Substitutions in a nanobody against glycine cleavage system protein H

The target is glycine cleavage system protein H from Balneolaceae.

Target sequence: MKSTKISKPQWQKYFDTFSLKYLKDEQPEYIEIQVLSEDMGAQHEIGWTPLKGITYDPKSDILEIQIDKLDHLISHPEEIYVNEEDNGWLTGMMVVRRDGEKSIIDIR

Starting nanobody, numbered sequentially along the chain: QVQLQESGGGLVQAGGSLRLSCTASGRTFSIKFTGWFRQAPGKDREFVAAISGEGDILDNAGSVKGRFTISRDNAKNTVYLQMNSLKPEDTAVYYCAAKDKYNRTSGEIFSYWGQGTQVTVSS

Structure prediction before any mutation:
Amino acid sequence: MKSTKISKPQWQKYFDTFSLKYLKDEQPEYIEIQVLSEDMGAQHEIGWTPLKGITYDPKSDILEIQIDKLDHLISHPEEIYVNEEDNGWLTGMMVVRRDGEKSIIDIR
Amino acid sequence: QVQLQESGGGLVQAGGSLRLSCTASGRTFSIKFTGWFRQAPGKDREFVAAISGEGDILDNAGSVKGRFTISRDNAKNTVYLQMNSLKPEDTAVYYCAAKDKYNRTSGEIFSYWGQGTQVTVSS
């Protein structure tokens, strides 16, 4: 399965599309997040938890990952790579922030 | 609605500290999380940090990591930004913003914005 880089102008529409799919799903998808810095490797993880949606807001320049009642924010993303199943279902992504911090996101 | 009012800005010497406050009024139960942004003259507005109503820190910008701490006092409906080791580069208008739990407006995370408070760091 290949990682595909999504161009920044397409981020909002791309994630709005996947968020609509999650809102109609009777069985929630689960997400795991590992945050990596240049200096320290993995420093923060969110264990498997129900995913409610993913949104990119160009006005604030924030990628928001909505997990139940908690939001995980990735500010000032610079590069986003996604992995999809053949049916278009998002299975993973990597987000690189302006400061080089990387978030590795798995969805099952 | 929700109204947000920043306070605590001012002039401070490099290396100094300052604490900003953002006090919410109105339908404060509808706030999902609150954040700080800043905008220097001629620059784009930049995210600084955000905190949930439960006190979970949701993100910190790399440029302020280790120097700025976001916190809250729920009894006062107030979110703080403690700014330490200030640099001239931190000079900006600082804005408080909040996400509404119930507003599902596509493409915008923050529904409410304060008027801003000026922070000036002299060398």

All structures and binding outcomes here are computed predictions, with no experiment behind them.

Round 1. The binder receives Phe33Leu in CDR1 and Glu108Asp in CDR3, and predicted binding declines. In the template (the best design so far, here the starting nanobody), Phe33 rests against target Asp71 and Leu73, while Glu108 forms a salt bridge with target Lys59. Both replacements are smaller and may fall short of those partners, but the variant cannot be placed reliably and neither substitution is isolated.

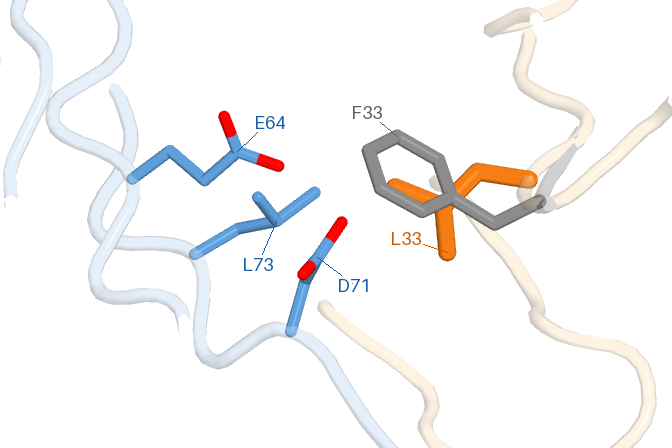
Phe33Leu near target Glu64, Asp71 and Leu73, with the old side chain in gray, the new one in orange and target residues in blue. Here and below, any dashes link polar atoms that lie close in one sampled model; the text goes by what most predictions agree on, which may be fewer bonds.

Round 2. The call for Leu58Val in CDR2 is that predicted binding is sharply down. Leu58 lies against target Leu70, Asp71 and Leu73, and its backbone hydrogen-bonds to that of Leu73. Valine is shorter and branches closer to the backbone, which may suit this particular arrangement poorly, though no dependable pose is available to show it.

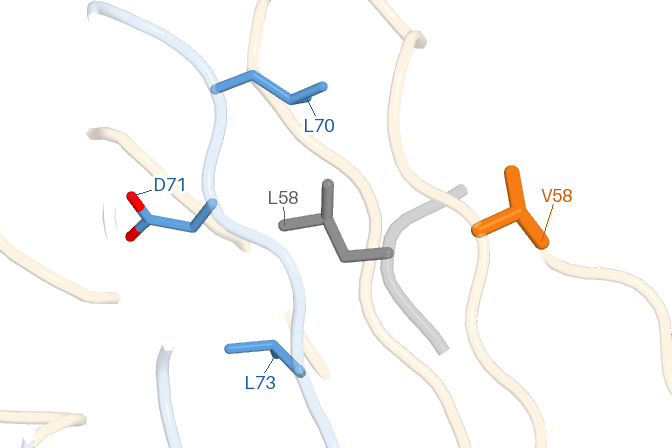
Leu58Val laid onto the earlier pose, with target Leu70, Asp71 and Leu73.

Round 3. Lys32Tyr in CDR1, compared with the template, is predicted to reduce affinity. Lys32 forms a salt bridge with target Asp71, which a neutral tyrosine cannot reproduce. The variant's position on the target is uncertain, so the cost could come from the bulky ring as easily as from the missing charge.

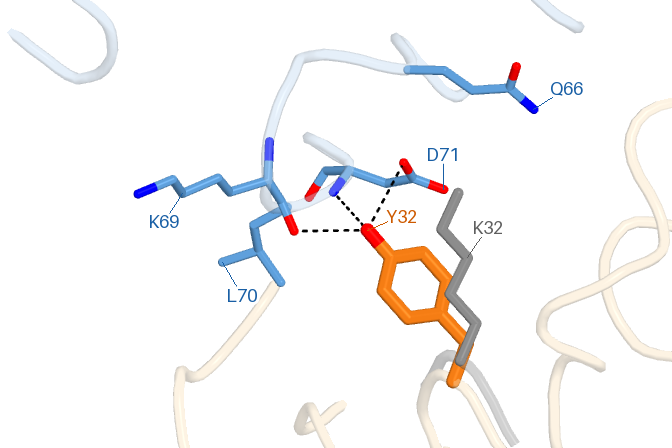
Lys32Tyr near target Gln66, Lys69, Leu70 and Asp71.

Round 4. Together, Ser106Lys and Glu108Lys in CDR3 push predicted binding steeply downward. Ser106 hydrogen-bonds to target Asp16, and Glu108 pairs with target Lys59. A lysine at 106 might suit the aspartate, but one at 108 would face another positive charge. That repulsion is a plausible cause, although the substitutions come as a pair and yield no trustworthy complex.

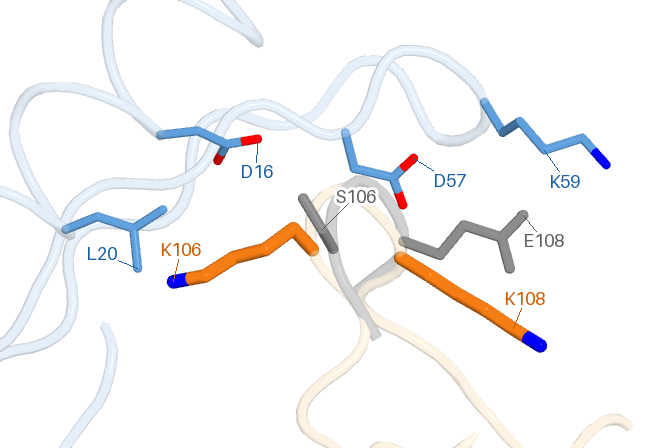
Ser106Lys and Glu108Lys with target Asp16, Leu20, Asp57 and Lys59.

Round 5. The takeaway for Phe33Lys with Ile109His is that modelled binding deteriorates greatly. Binder Phe33 covers target Asp71 and Leu73. Ile109, in CDR3, fits against target Asp57, Ile62 and Glu64 and makes a backbone hydrogen bond to Asp57. Both substitutions put polar groups where hydrophobic side chains meet the target, which may be why no clear binding mode emerges.

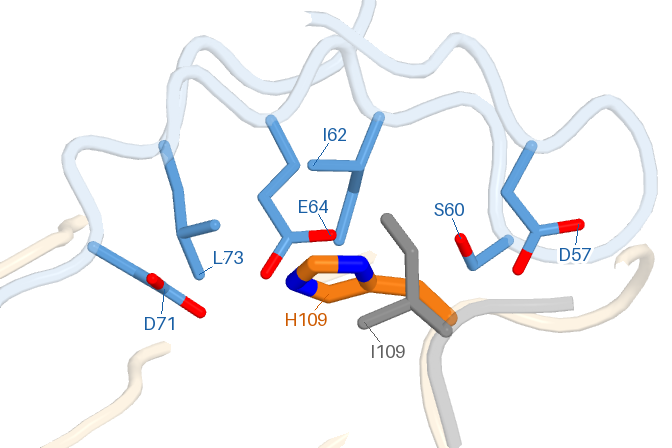
Ile109His laid onto the earlier pose, with target Asp57, Ser60, Ile62, Glu64, Asp71 and Leu73.

Round 6. On its own, Ile109His renders the binder much less sticky in the prediction, again without a settled pose. This substitution is therefore enough for a large loss, and the previous round says little about lysine at 33. A flat, polar imidazole is probably a poor stand-in for the branched hydrocarbon that meets target Ile62.

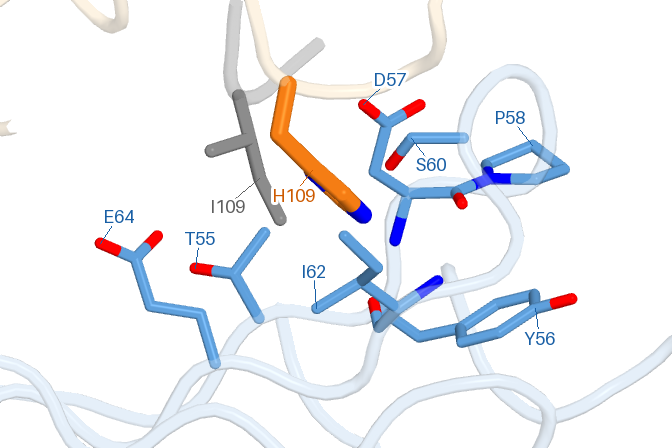
Ile109His laid onto the earlier pose, with target Thr55, Tyr56, Asp57, Pro58, Ser60, Ile62 and Glu64.

Round 7. The substitution is Phe110Met in CDR3, and the predicted outcome is a large decline. Phe110 leans on target Ser60, a modest contact that hardly explains so large an effect, and the variant's placement is unreliable. Methionine is also hydrophobic, so the rigid shape of the ring may matter, perhaps in supporting the loop.

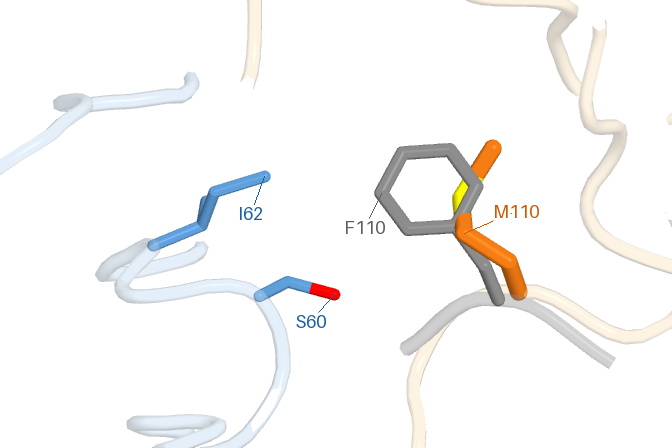
Phe110Met beside target Ser60 and Ile62.

Round 8. For Lys99Leu with Glu108Val, both in CDR3, computed binding is far down. In the template, Lys99 forms a salt bridge with target Glu64, as Glu108 does with target Lys59. Hydrocarbon side chains can make neither, and the model no longer docks the binder convincingly. Lost charge pairing is the likely reason, but each position's share is unknown.

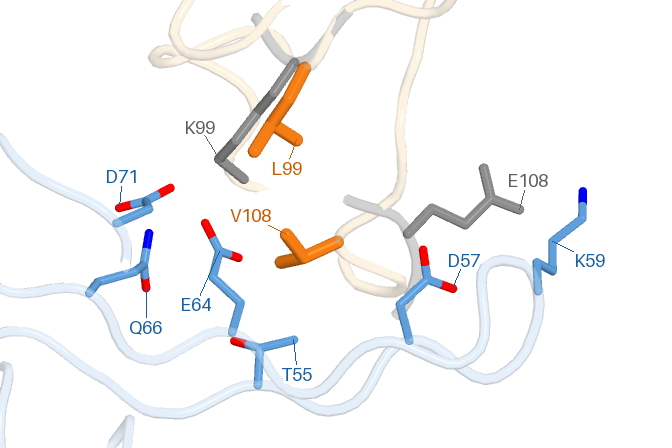
Glu108Val and Lys99Leu laid onto the earlier pose, with target Thr55, Asp57, Lys59, Glu64, Gln66 and Asp71.

Round 9. Relative to the template, Phe33Met is predicted to reduce affinity greatly. The binder gives up the ring that lies against target Asp71 and Leu73, and the new contacts cannot be determined. A flexible, unbranched chain may cover this patch less well, suggesting that hydrophobicity alone is not enough here.

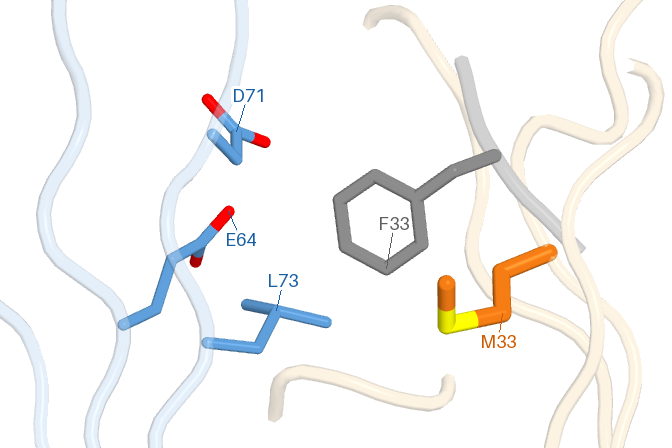
Phe33Met near target Glu64, Asp71 and Leu73.

Round 10. Phe110His drives predicted binding far downward. Histidine keeps an aromatic ring at the position next to target Ser60, but a smaller and more polar one, and the complex becomes uncertain. Taken with the methionine result, this suggests that the site needs both the shape and the nonpolar surface of phenylalanine.

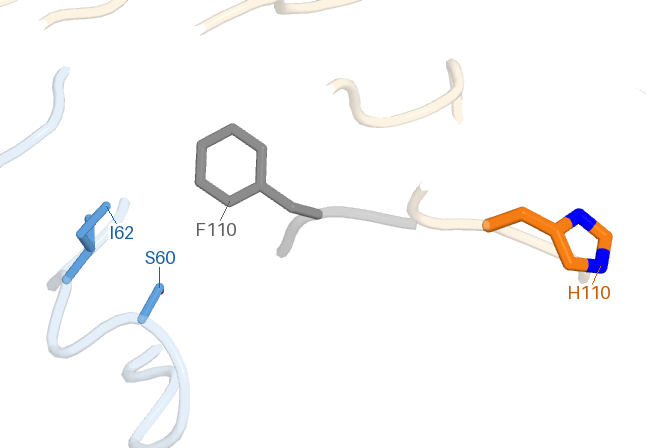
Phe110His laid onto the earlier pose, with target Ser60 and Ile62.

Round 11. With Lys32Ala in CDR1 and Asp56Lys in CDR2, predicted binding improves greatly, and this variant becomes the template. Ala32 gives up the salt bridge to target Asp71 and keeps no consistent contact. Position 56, which touched target Leu70 as aspartate, now hydrogen-bonds to target His72 as lysine, and the added reach and positive charge may suit this acidic neighborhood. The pose also shifts. Binder Glu46 gains a salt bridge with target Arg98, Leu58 reaches target Ser75, and Asp59 leaves target Leu73 and rearranges its hydrogen bonding with Ser75. Binder Phe33 loses touch with Asp71. Neither substitution can be credited alone, but the Lys32 salt bridge is evidently dispensable in this combination.

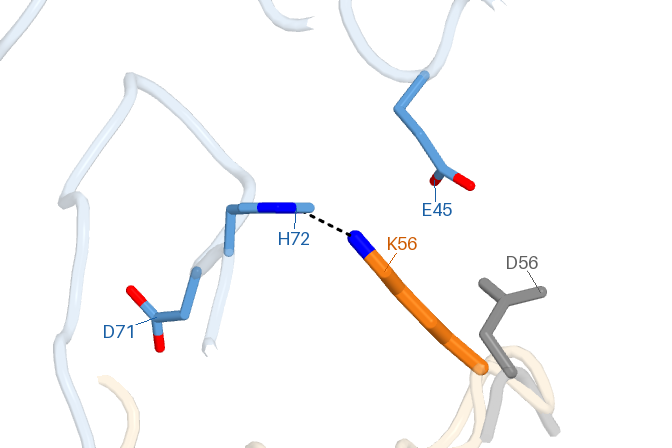
Asp56Lys, with the old binder laid onto the new pose, near target Glu45, Asp71 and His72.

Round 12. Lys99Ala and Ile109Val leave the binder far less sticky in the model. In the new template, Lys99 forms salt bridges with target Glu64 and Asp71 and touches Leu73, while Ile109 still sits against target Asp57, Ile62 and Glu64. Alanine removes the charge and valine trims the hydrophobic contact. Either could be responsible, and there is no credible pose to help decide.

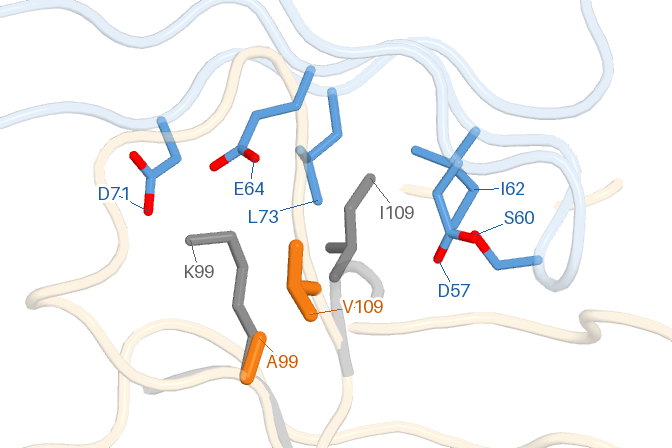
Ile109Val and Lys99Ala laid onto the earlier pose, with target Asp57, Ser60, Ile62, Glu64, Asp71 and Leu73.

Round 13. The binder takes Tyr102Arg in CDR3, and the result is a large decline in predicted binding. Neither side chain makes lasting contact with the target. The losses appear in the binder's framework, where Asn60 drops its hydrogen bonds to target Arg98 and Ala61 parts from target Arg97. The effect seems indirect, and the contacts do not reveal how it arises.

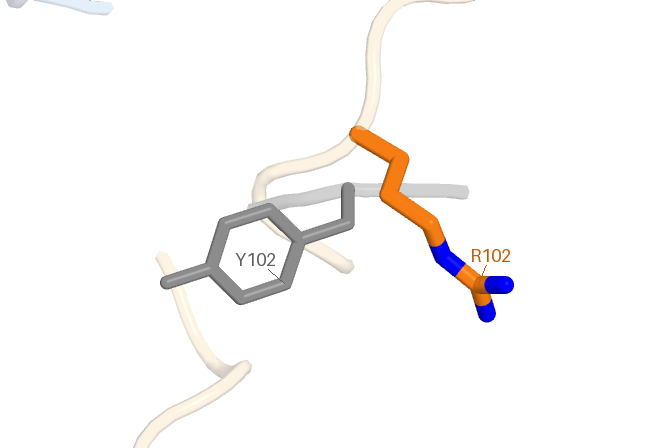
Tyr102Arg, with no target residue close enough to be drawn.

Round 14. The call for Phe110Lys is that modelled binding is heavily down. In this template, Phe110 rests on target Ile62. Lysine would bring a flexible, charged chain to that nonpolar contact, where shedding its water is probably costly. The variant finds no well-defined position on the target.

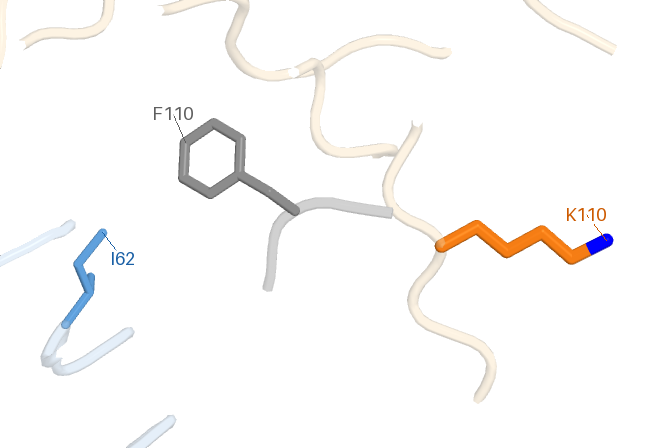
Phe110Lys laid onto the earlier pose, beside target Ile62.

Round 15. Phe110Tyr, set against the template, is predicted to weaken affinity greatly. Tyrosine keeps the ring that meets target Ile62 and adds only a hydroxyl, yet the docking becomes unreliable. The site may have neither room nor a partner for that group. Along with methionine, histidine and lysine, this points to a close fit around phenylalanine.

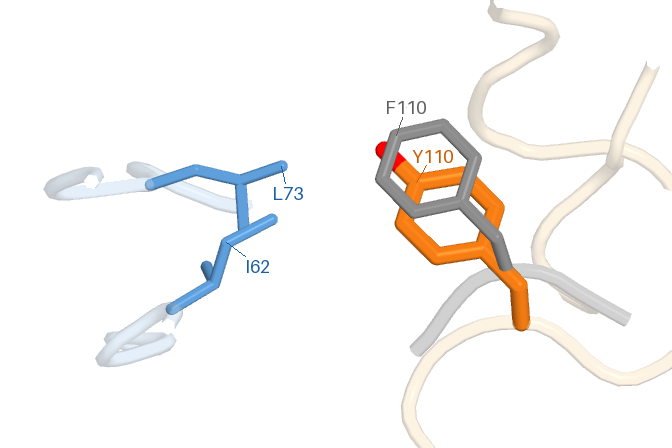
Phe110Tyr near target Ile62 and Leu73.

Round 16. Glu108Asp combined with Ile109Trp sends predicted binding sharply downward. Aspartate keeps its charge but has less reach toward target Lys59, and tryptophan is much larger than the isoleucine nestled against target Asp57, Ile62 and Glu64. Crowding at 109 would fit that position's apparent need for a particular shape, but the pose is unresolved and the effects cannot be separated.

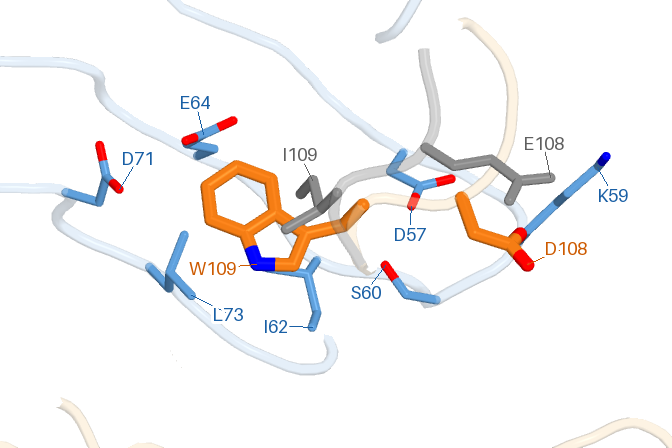
Ile109Trp and Glu108Asp laid onto the earlier pose, with target Asp57, Lys59, Ser60, Ile62, Glu64, Asp71 and Leu73.

Round 17. The takeaway for Phe33Leu with Gly107Ala in CDR3 is that predicted binding holds about steady, and the template stays. Leu33 only grazes target Leu73, which Phe33 contacts firmly. Ala107 brushes target Asp57, as glycine does, and also Lys59. Binder Arg104 trades a salt bridge with target Glu64 for a hydrogen bond to the backbone of target Ile67, and Phe110 loses contact with target Ile62. Leucine at 33 thus appears tolerable in this setting, though that does not establish the cause of the decline in round 1.

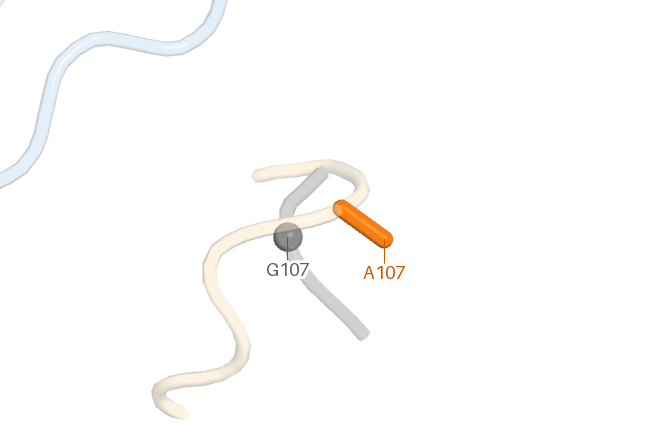
Gly107Ala, with no target residue near enough to be shown.

Round 18. Leu58Val, now on the template carrying Ala32 and Lys56, makes the binder stickier in the prediction and is carried forward. Leu58 lies against target Leu73, Ile74 and Ser75, whereas Val58 keeps only Leu73. Binder Phe33, Ser52 and Lys56 all gain contact with target Leu70, although Arg104 loses its salt bridge with target Glu64. The smaller side chain may let CDR1 and CDR2 close around Leu70. The same substitution is strongly unfavorable in round 2, so its value probably depends on the shifted pose, in which residue 58 has different neighbors.

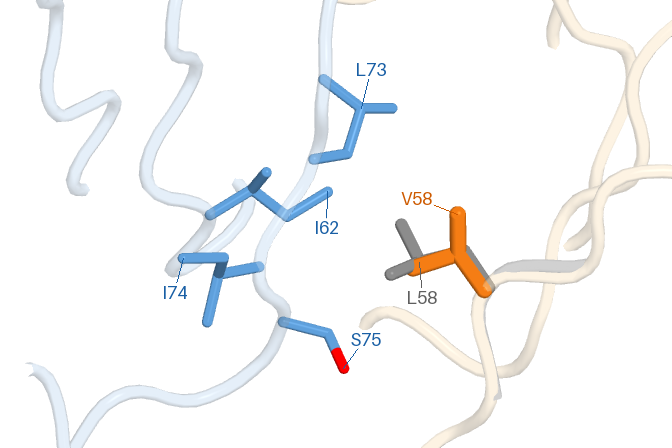
Leu58Val with target Ile62, Leu73, Ile74 and Ser75.

Round 19. The substitution is Glu54Gly in CDR2, and predicted binding is essentially unchanged, so the template is kept. Glu54 only skims target Leu70, and glycine has no regular contact with the target. Elsewhere, binder Phe110 loses contact with target Leu73 at no evident cost. The side chain at 54 seems to contribute little.

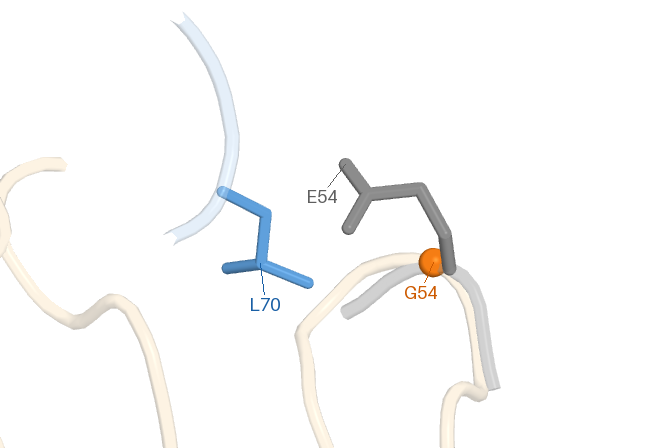
Glu54Gly near target Leu70.

The best design overall is the one from round 18, carrying Lys32Ala, Asp56Lys and Leu58Val. It is predicted to bind far better than the starting nanobody, with moderate confidence in the modelled interface.

Final sequence: QVQLQESGGGLVQAGGSLRLSCTASGRTFSIAFTGWFRQAPGKDREFVAAISGEGKIVDNAGSVKGRFTISRDNAKNTVYLQMNSLKPEDTAVYYCAAKDKYNRTSGEIFSYWGQGTQVTVSS

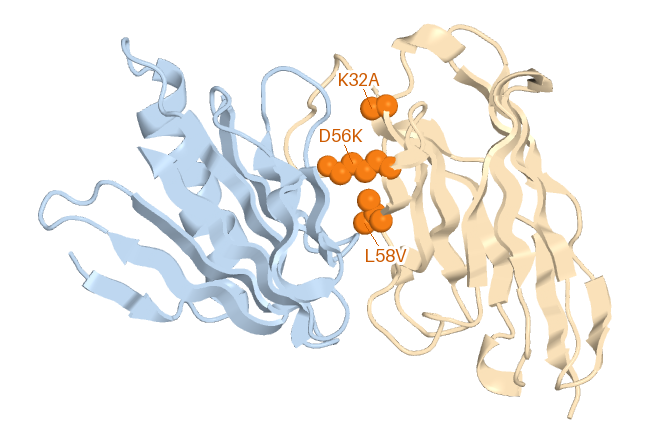
The whole final complex, with the target in pale blue, the binder in pale orange and side chains that differ from the start as orange spheres.

The predictions favor a binder that covers target Ile62, Leu70 and Leu73 with closely fitting hydrophobic side chains. In CDR3, that means Ile109 against Ile62 and Phe110 against Ile62 and Leu73. Binder Phe33 spans Leu70 and Leu73, and Val58 adds to the Leu73 contact. Valine is favored there only once Ala32 and Lys56 are present, with the long, basic Lys56 reaching target Leu70 and His72.

Around this patch, the predictions favor complementary charges: binder Lys99 for target Glu64 and Asp71, Arg104 for Asp71, and Glu108 for Lys59. The evidence for keeping Lys99 and Glu108 comes from paired substitutions, and Arg104 is never varied. The framework, also unvaried, supplies much of the remaining interface. Binder Phe37 meets target Ser60, Phe47 meets Ile62, Ser75 and His76, and Glu46, Asn60, Ala61 and Lys65, helped by Asp59 in CDR2, engage the target loop from Arg97 to Asp99.

The predictions disfavor every replacement tried for binder Phe110 and, on the starting design, histidine at 109, methionine at 33 and tyrosine at 32. Every variant that alters Ile109 or the charge at 99 or 108 fares much worse, as does arginine at 102 despite its lack of direct contact. Position 54 appears to allow more freedom, and a substitution disfavored in one pose can be worth retesting when the pose moves.